The target is a bacterial hemerythrin family protein.

Target sequence: MSAIAWNDELELGLPLVDEQHRRLIDRYNELAAAYRRREPDDDLAQRLGILLECAVVHFNSEEALMASLGYAGLEEHREEHQDLLQRVRRFQAALAEGRQTITLPVLQYLQHWLLGHVRGADSDFARAARRLAAEALVAQPS

Starting nanobody, numbered sequentially rather than by an antibody scheme: EVQLVESGGGVVQPGGSLRLSCVASRIPISPYSMAWYRQTPGNQRDWLATIFFTGATYYADSVKGRFTVSRDNAKNTVYLQMNSLRPEDTALYYCRDSYYDYWGQGTLVTVSS

All structures and changes in binding described here are predictions, not measurements.

## Mutant 1: S33G+Y100D

In the starting template, CDR1 Ser33 hydrogen-bonds to target Glu53 through both side chain and backbone, and CDR3 Tyr100 rests against target Arg23. S33G+Y100D gives a much worse predicted binder, with no reliably modelled complex. Losing either the hydroxyl or the ring could be responsible.

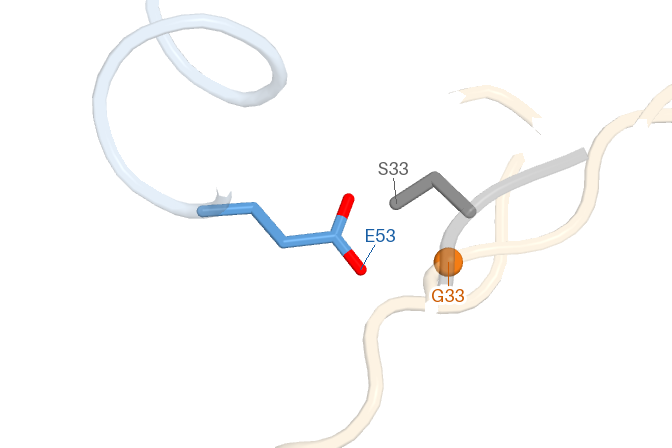
S33G near target Glu53, with the old side chain in gray, the new in orange and target residues in blue. The close-ups each come from a single predicted structure, whose polar contacts are dashed; the discussion ignores those that don't recur across predictions.

## Mutant 2: Y99R

CDR3 Tyr99 lies against target Arg23, Cys54 and Val57, with a backbone hydrogen bond to Arg23. The Y99R variant's predicted affinity falls sharply, and its placement becomes uncertain. Arginine probably suits this partly hydrophobic patch poorly and may repel Arg23.

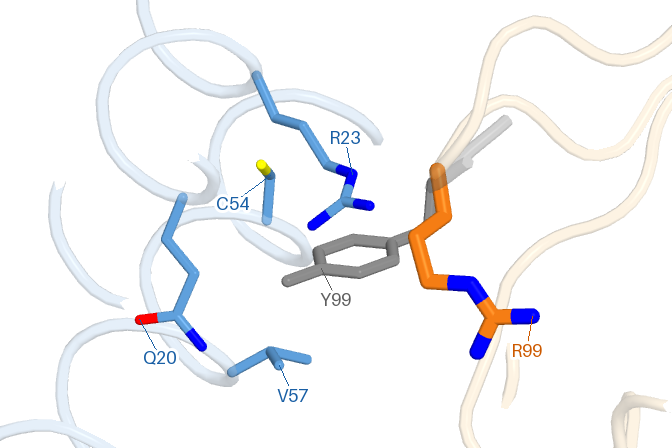
Y99R overlaid on the template's pose, with target Gln20, Arg23, Cys54 and Val57.

## Mutant 3: I29V

CDR1 Ile29 has no persistent contact with the target. With I29V in place, the binder is predicted to outbind the template. Valine also stays off the target, and binder Phe53 stops packing against target Glu53, so the contacts do not explain the gain. I29V joins the template.

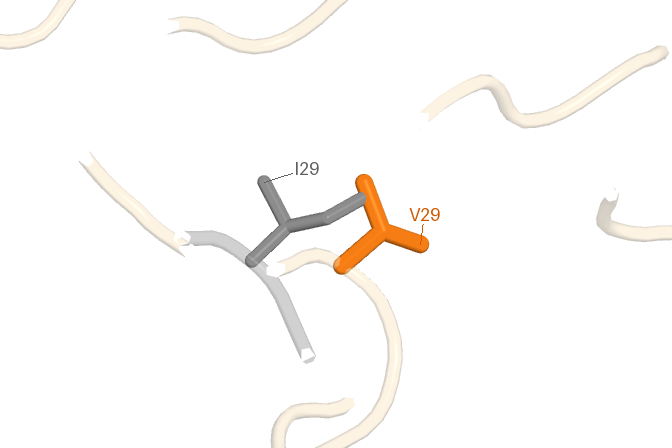
I29V, with no target residue near enough to show.

## Mutant 4: S33H

This change puts histidine in place of the serine that bonds to target Glu53. The predicted result is a far worse binder, without a dependable pose. The ring is probably too bulky for this close approach to the target helix.

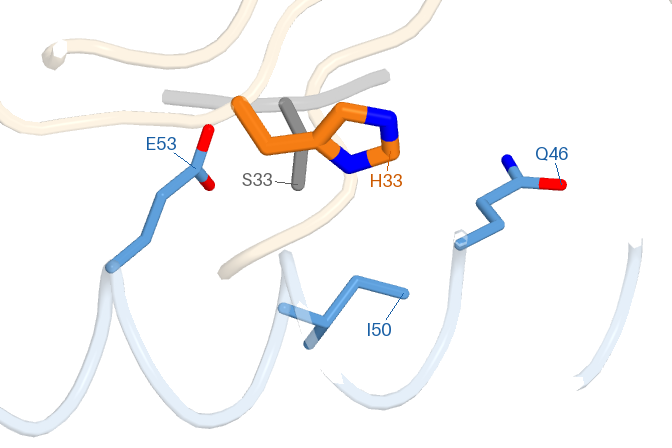
S33H with target Gln46, Ile50 and Glu53.

## Mutant 5: F52L

CDR2 Phe52 packs against target Gln46, Gly49 and Ile50. The F52L variant's computed affinity rises greatly. Leucine keeps Gly49 and Ile50, trades Gln46 for Glu53, and the neighbouring binder Phe53 gains a backbone hydrogen bond to Glu53. A smaller hydrophobic side chain may let the loop settle closer while still covering the flat spot at Gly49. F52L is carried forward.

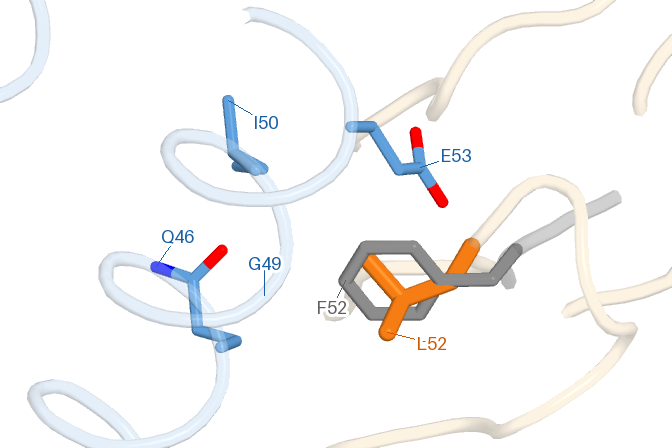
F52L with target Gln46, Gly49, Ile50 and Glu53.

## Mutant 6: P28T+S98N

CDR1 Pro28 makes no steady target contact, while CDR3 Ser98 touches target Ile50 and bonds to Arg27 through its backbone. With P28T+S98N, the binder is expected to outperform the template. Thr28 remains off the target and Asn98 repeats the serine's contacts, leaving the gain unexplained and neither change individually credited. Both enter the template.

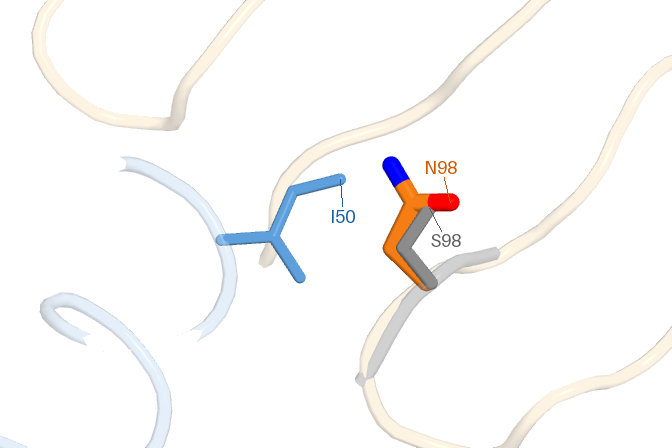
S98N beside target Ile50.

## Mutant 7: S33G+T50Y

Binder Ser33 bonds to target Glu53, and CDR2 Thr50 both packs against and hydrogen-bonds to target Gln46. S33G+T50Y makes a much poorer predicted binder, and no convincing complex emerges. Glycine removes a hydroxyl and tyrosine may crowd Gln46, but their effects cannot be separated.

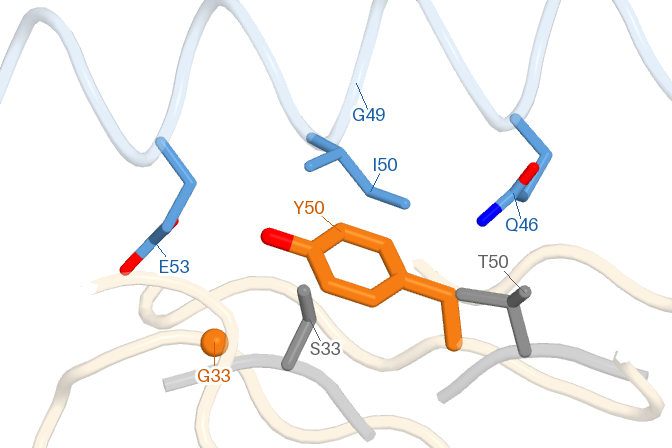
S33G+T50Y with target Gln46, Gly49, Ile50 and Glu53.

## Mutant 8: R96S+Y100F

CDR3 Arg96 forms a salt bridge with target Glu30, though it also sits near the like-charged Arg27 and Arg47. Binder Tyr100 leans on target Arg23. The R96S+Y100F variant's predicted affinity drops steeply. Ser96 makes no lasting contact, and Phe100 only grazes Arg23. Either loss may outweigh any relief from charge repulsion.

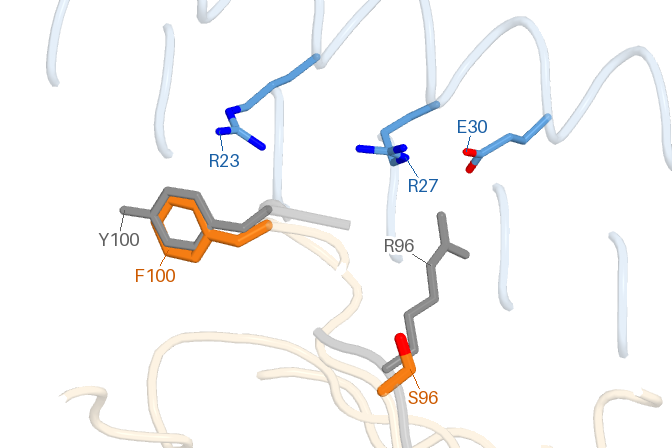
R96S+Y100F with target Arg23, Arg27 and Glu30.

## Mutant 9: Y58N

CDR2 Tyr58 covers target Ala45 and Gln46. With Y58N in place, the modelled binder falls far short of the template. Asparagine reaches only Gln46, and a new backbone hydrogen bond from binder Tyr99 to target Arg27 does not compensate. The ring's broad contact with the helix seems to matter.

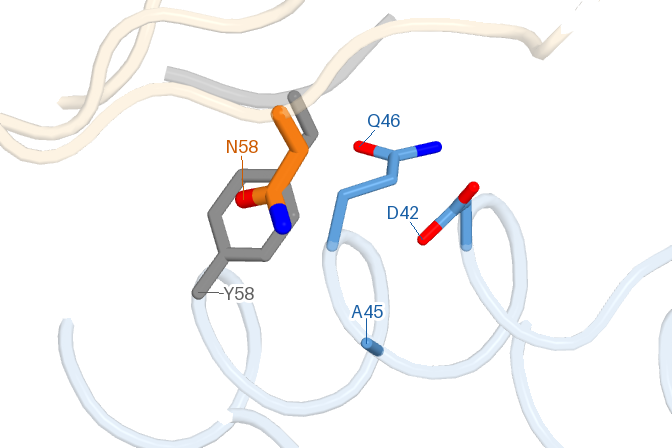
Y58N with target Asp42, Ala45 and Gln46.

## Mutant 10: F53Y+Y58R

Binder Phe53 bonds through its backbone to target Glu53, while Tyr58 lies over target Ala45 and Gln46. F53Y+Y58R yields a much weaker predicted binder with no trustworthy pose. Losing the ring at 58 is a plausible cause, given mutant 9, although F53Y may contribute.

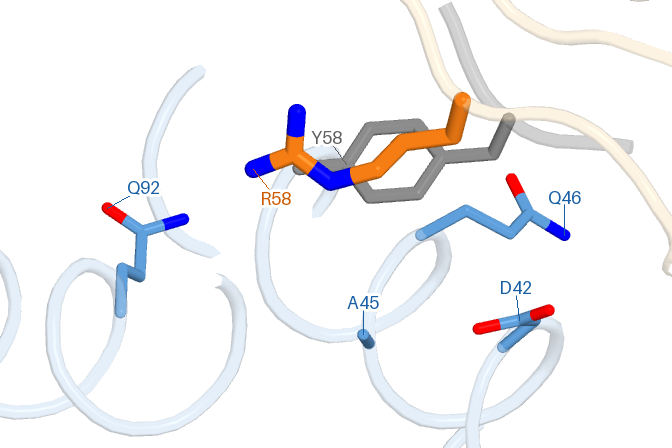
Y58R with target Asp42, Ala45, Gln46 and Gln92.

## Mutant 11: Y58D

Here aspartate replaces the tyrosine over target Ala45 and Gln46. The Y58D variant's expected affinity decreases greatly, and the complex cannot be modelled with confidence. Aspartate likely gives up the ring's packing, as asparagine does, while adding negative charge near target Asp42 and Asp43.

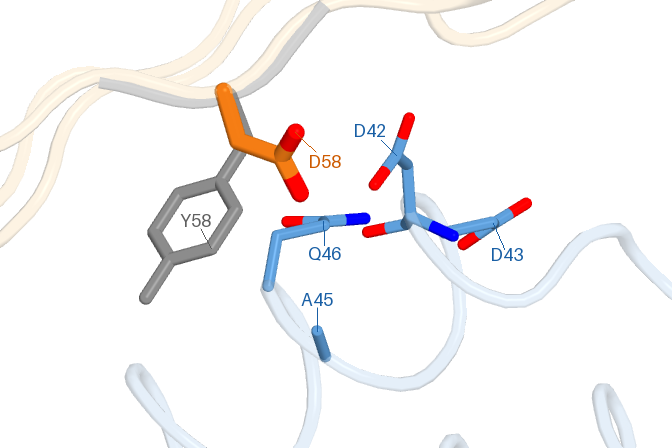
Y58D overlaid on the template's pose, with target Asp42, Asp43, Ala45 and Gln46.

## Mutant 12: L52G

In the current template, Leu52 contacts target Gly49 and Glu53. With L52G, predicted binding is far below the template's. Glycine hardly reaches Glu53, and binder Ser33 loses its side-chain bond to that residue, although Tyr99 gains a backbone bond to target Arg27. Position 52 appears to need intermediate bulk, with phenylalanine too large and glycine leaving a gap.

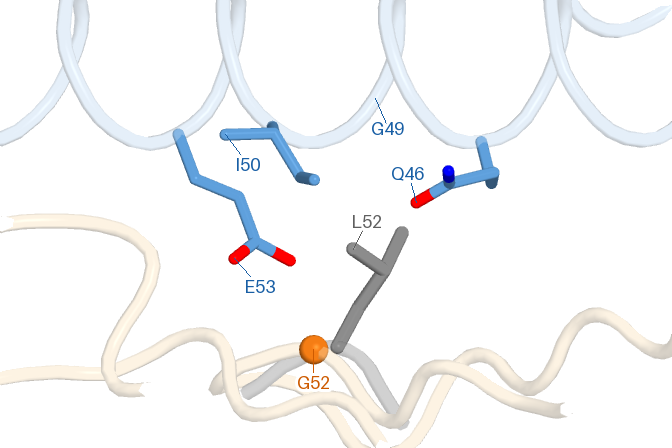
L52G with target Gln46, Gly49, Ile50 and Glu53.

## Mutant 13: Y99W

This change enlarges the ring that meets target Arg23, Cys54 and Val57. Y99W leaves predicted binding essentially unchanged. Tryptophan retains the tyrosine's contacts and adds target Gln20. Binder Thr54 and Tyr100 gain backbone bonds to target Glu53 and Arg23 respectively, while Ser33 loses its side-chain bond to Glu53. Gains and losses may cancel, and the patch seems to accept either aromatic. The template keeps Tyr99.

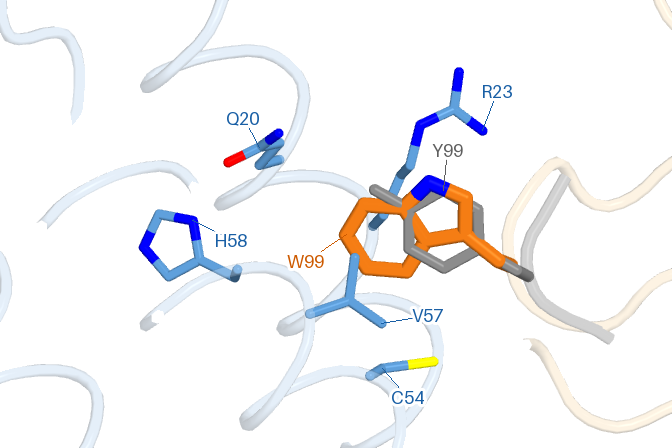
Y99W with target Gln20, Arg23, Cys54, Val57 and His58.

## Mutant 14: S33T

Threonine adds a methyl group to the binder serine that bonds twice to target Glu53. The S33T variant's computed affinity is much lower. Thr33 keeps the side-chain bond and touches target Ile50, but the backbone bond disappears. As with histidine, extra bulk probably disturbs a tight fit.

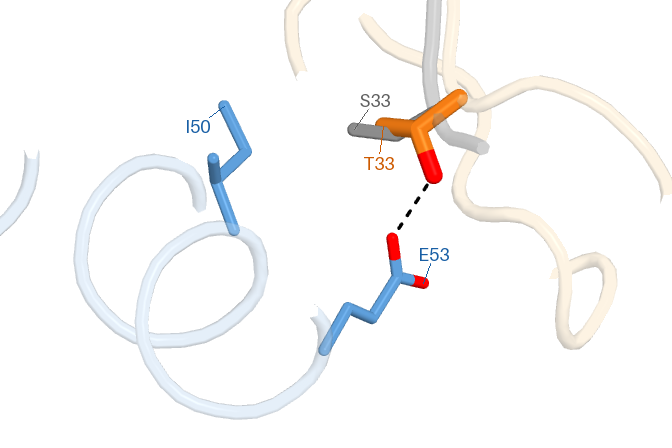
S33T with target Ile50 and Glu53.

## Mutant 15: T50D

Binder Thr50 rests on target Gln46 and hydrogen-bonds to it. With T50D in place, the binder is predicted to trail the template by a wide margin, and no settled pose is found. Burying a carboxylate where a small neutral side chain fits is probably costly.

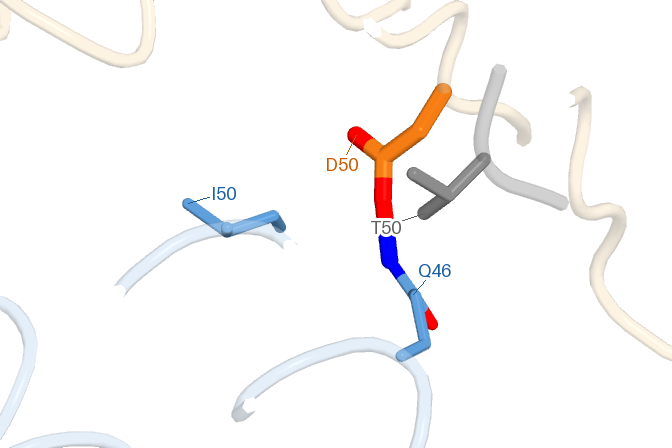
T50D with target Gln46 and Ile50.

## What the predictions favor

The best design is mutant 6, which carries P28T+I29V+F52L+S98N. It has a confidently modelled interface and is predicted to bind far better than the starting nanobody.

Final sequence: EVQLVESGGGVVQPGGSLRLSCVASRITVSPYSMAWYRQTPGNQRDWLATILFTGATYYADSVKGRFTVSRDNAKNTVYLQMNSLRPEDTALYYCRDNYYDYWGQGTLVTVSS

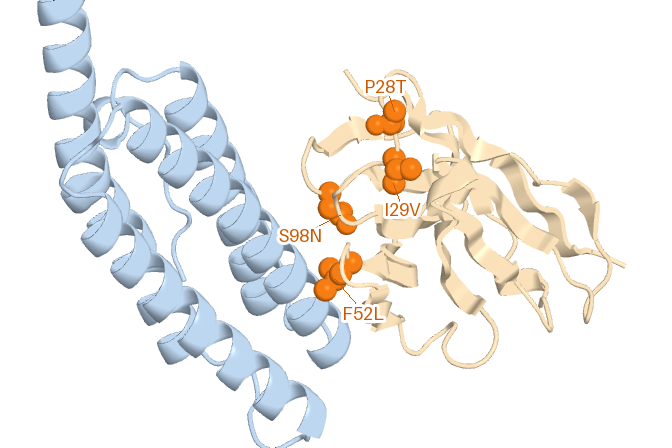
The final complex, with the target in pale blue, the binder in pale orange and side chains that differ from the start as orange spheres.

The predictions favor a close fit along the target helix bearing Gln46, Gly49, Ile50 and Glu53. On the binder, that means a small serine at 33 bonding to Glu53, a neutral threonine at 50 for Gln46, a medium-sized leucine at 52 over Gly49, and a tyrosine at 58 across Ala45 and Gln46. Framework Trp47 and Lys64 extend the interface to target Asp42, by packing and a salt bridge respectively, though neither is varied.

In CDR3, the predictions favor tyrosine or tryptophan at 99 against target Arg23, Cys54 and Val57. Binder Arg96 and Asp101 pair with target Glu30 and Arg27, and Tyr100 rests on Arg23, but their individual contributions are untested. Thr28, Val29 and Asn98 accompany predicted gains that the contacts do not explain.

The changes to avoid, on these predictions, are added bulk at 33, aspartate at 50, glycine at 52, small polar or acidic replacements at 58, and arginine at 99.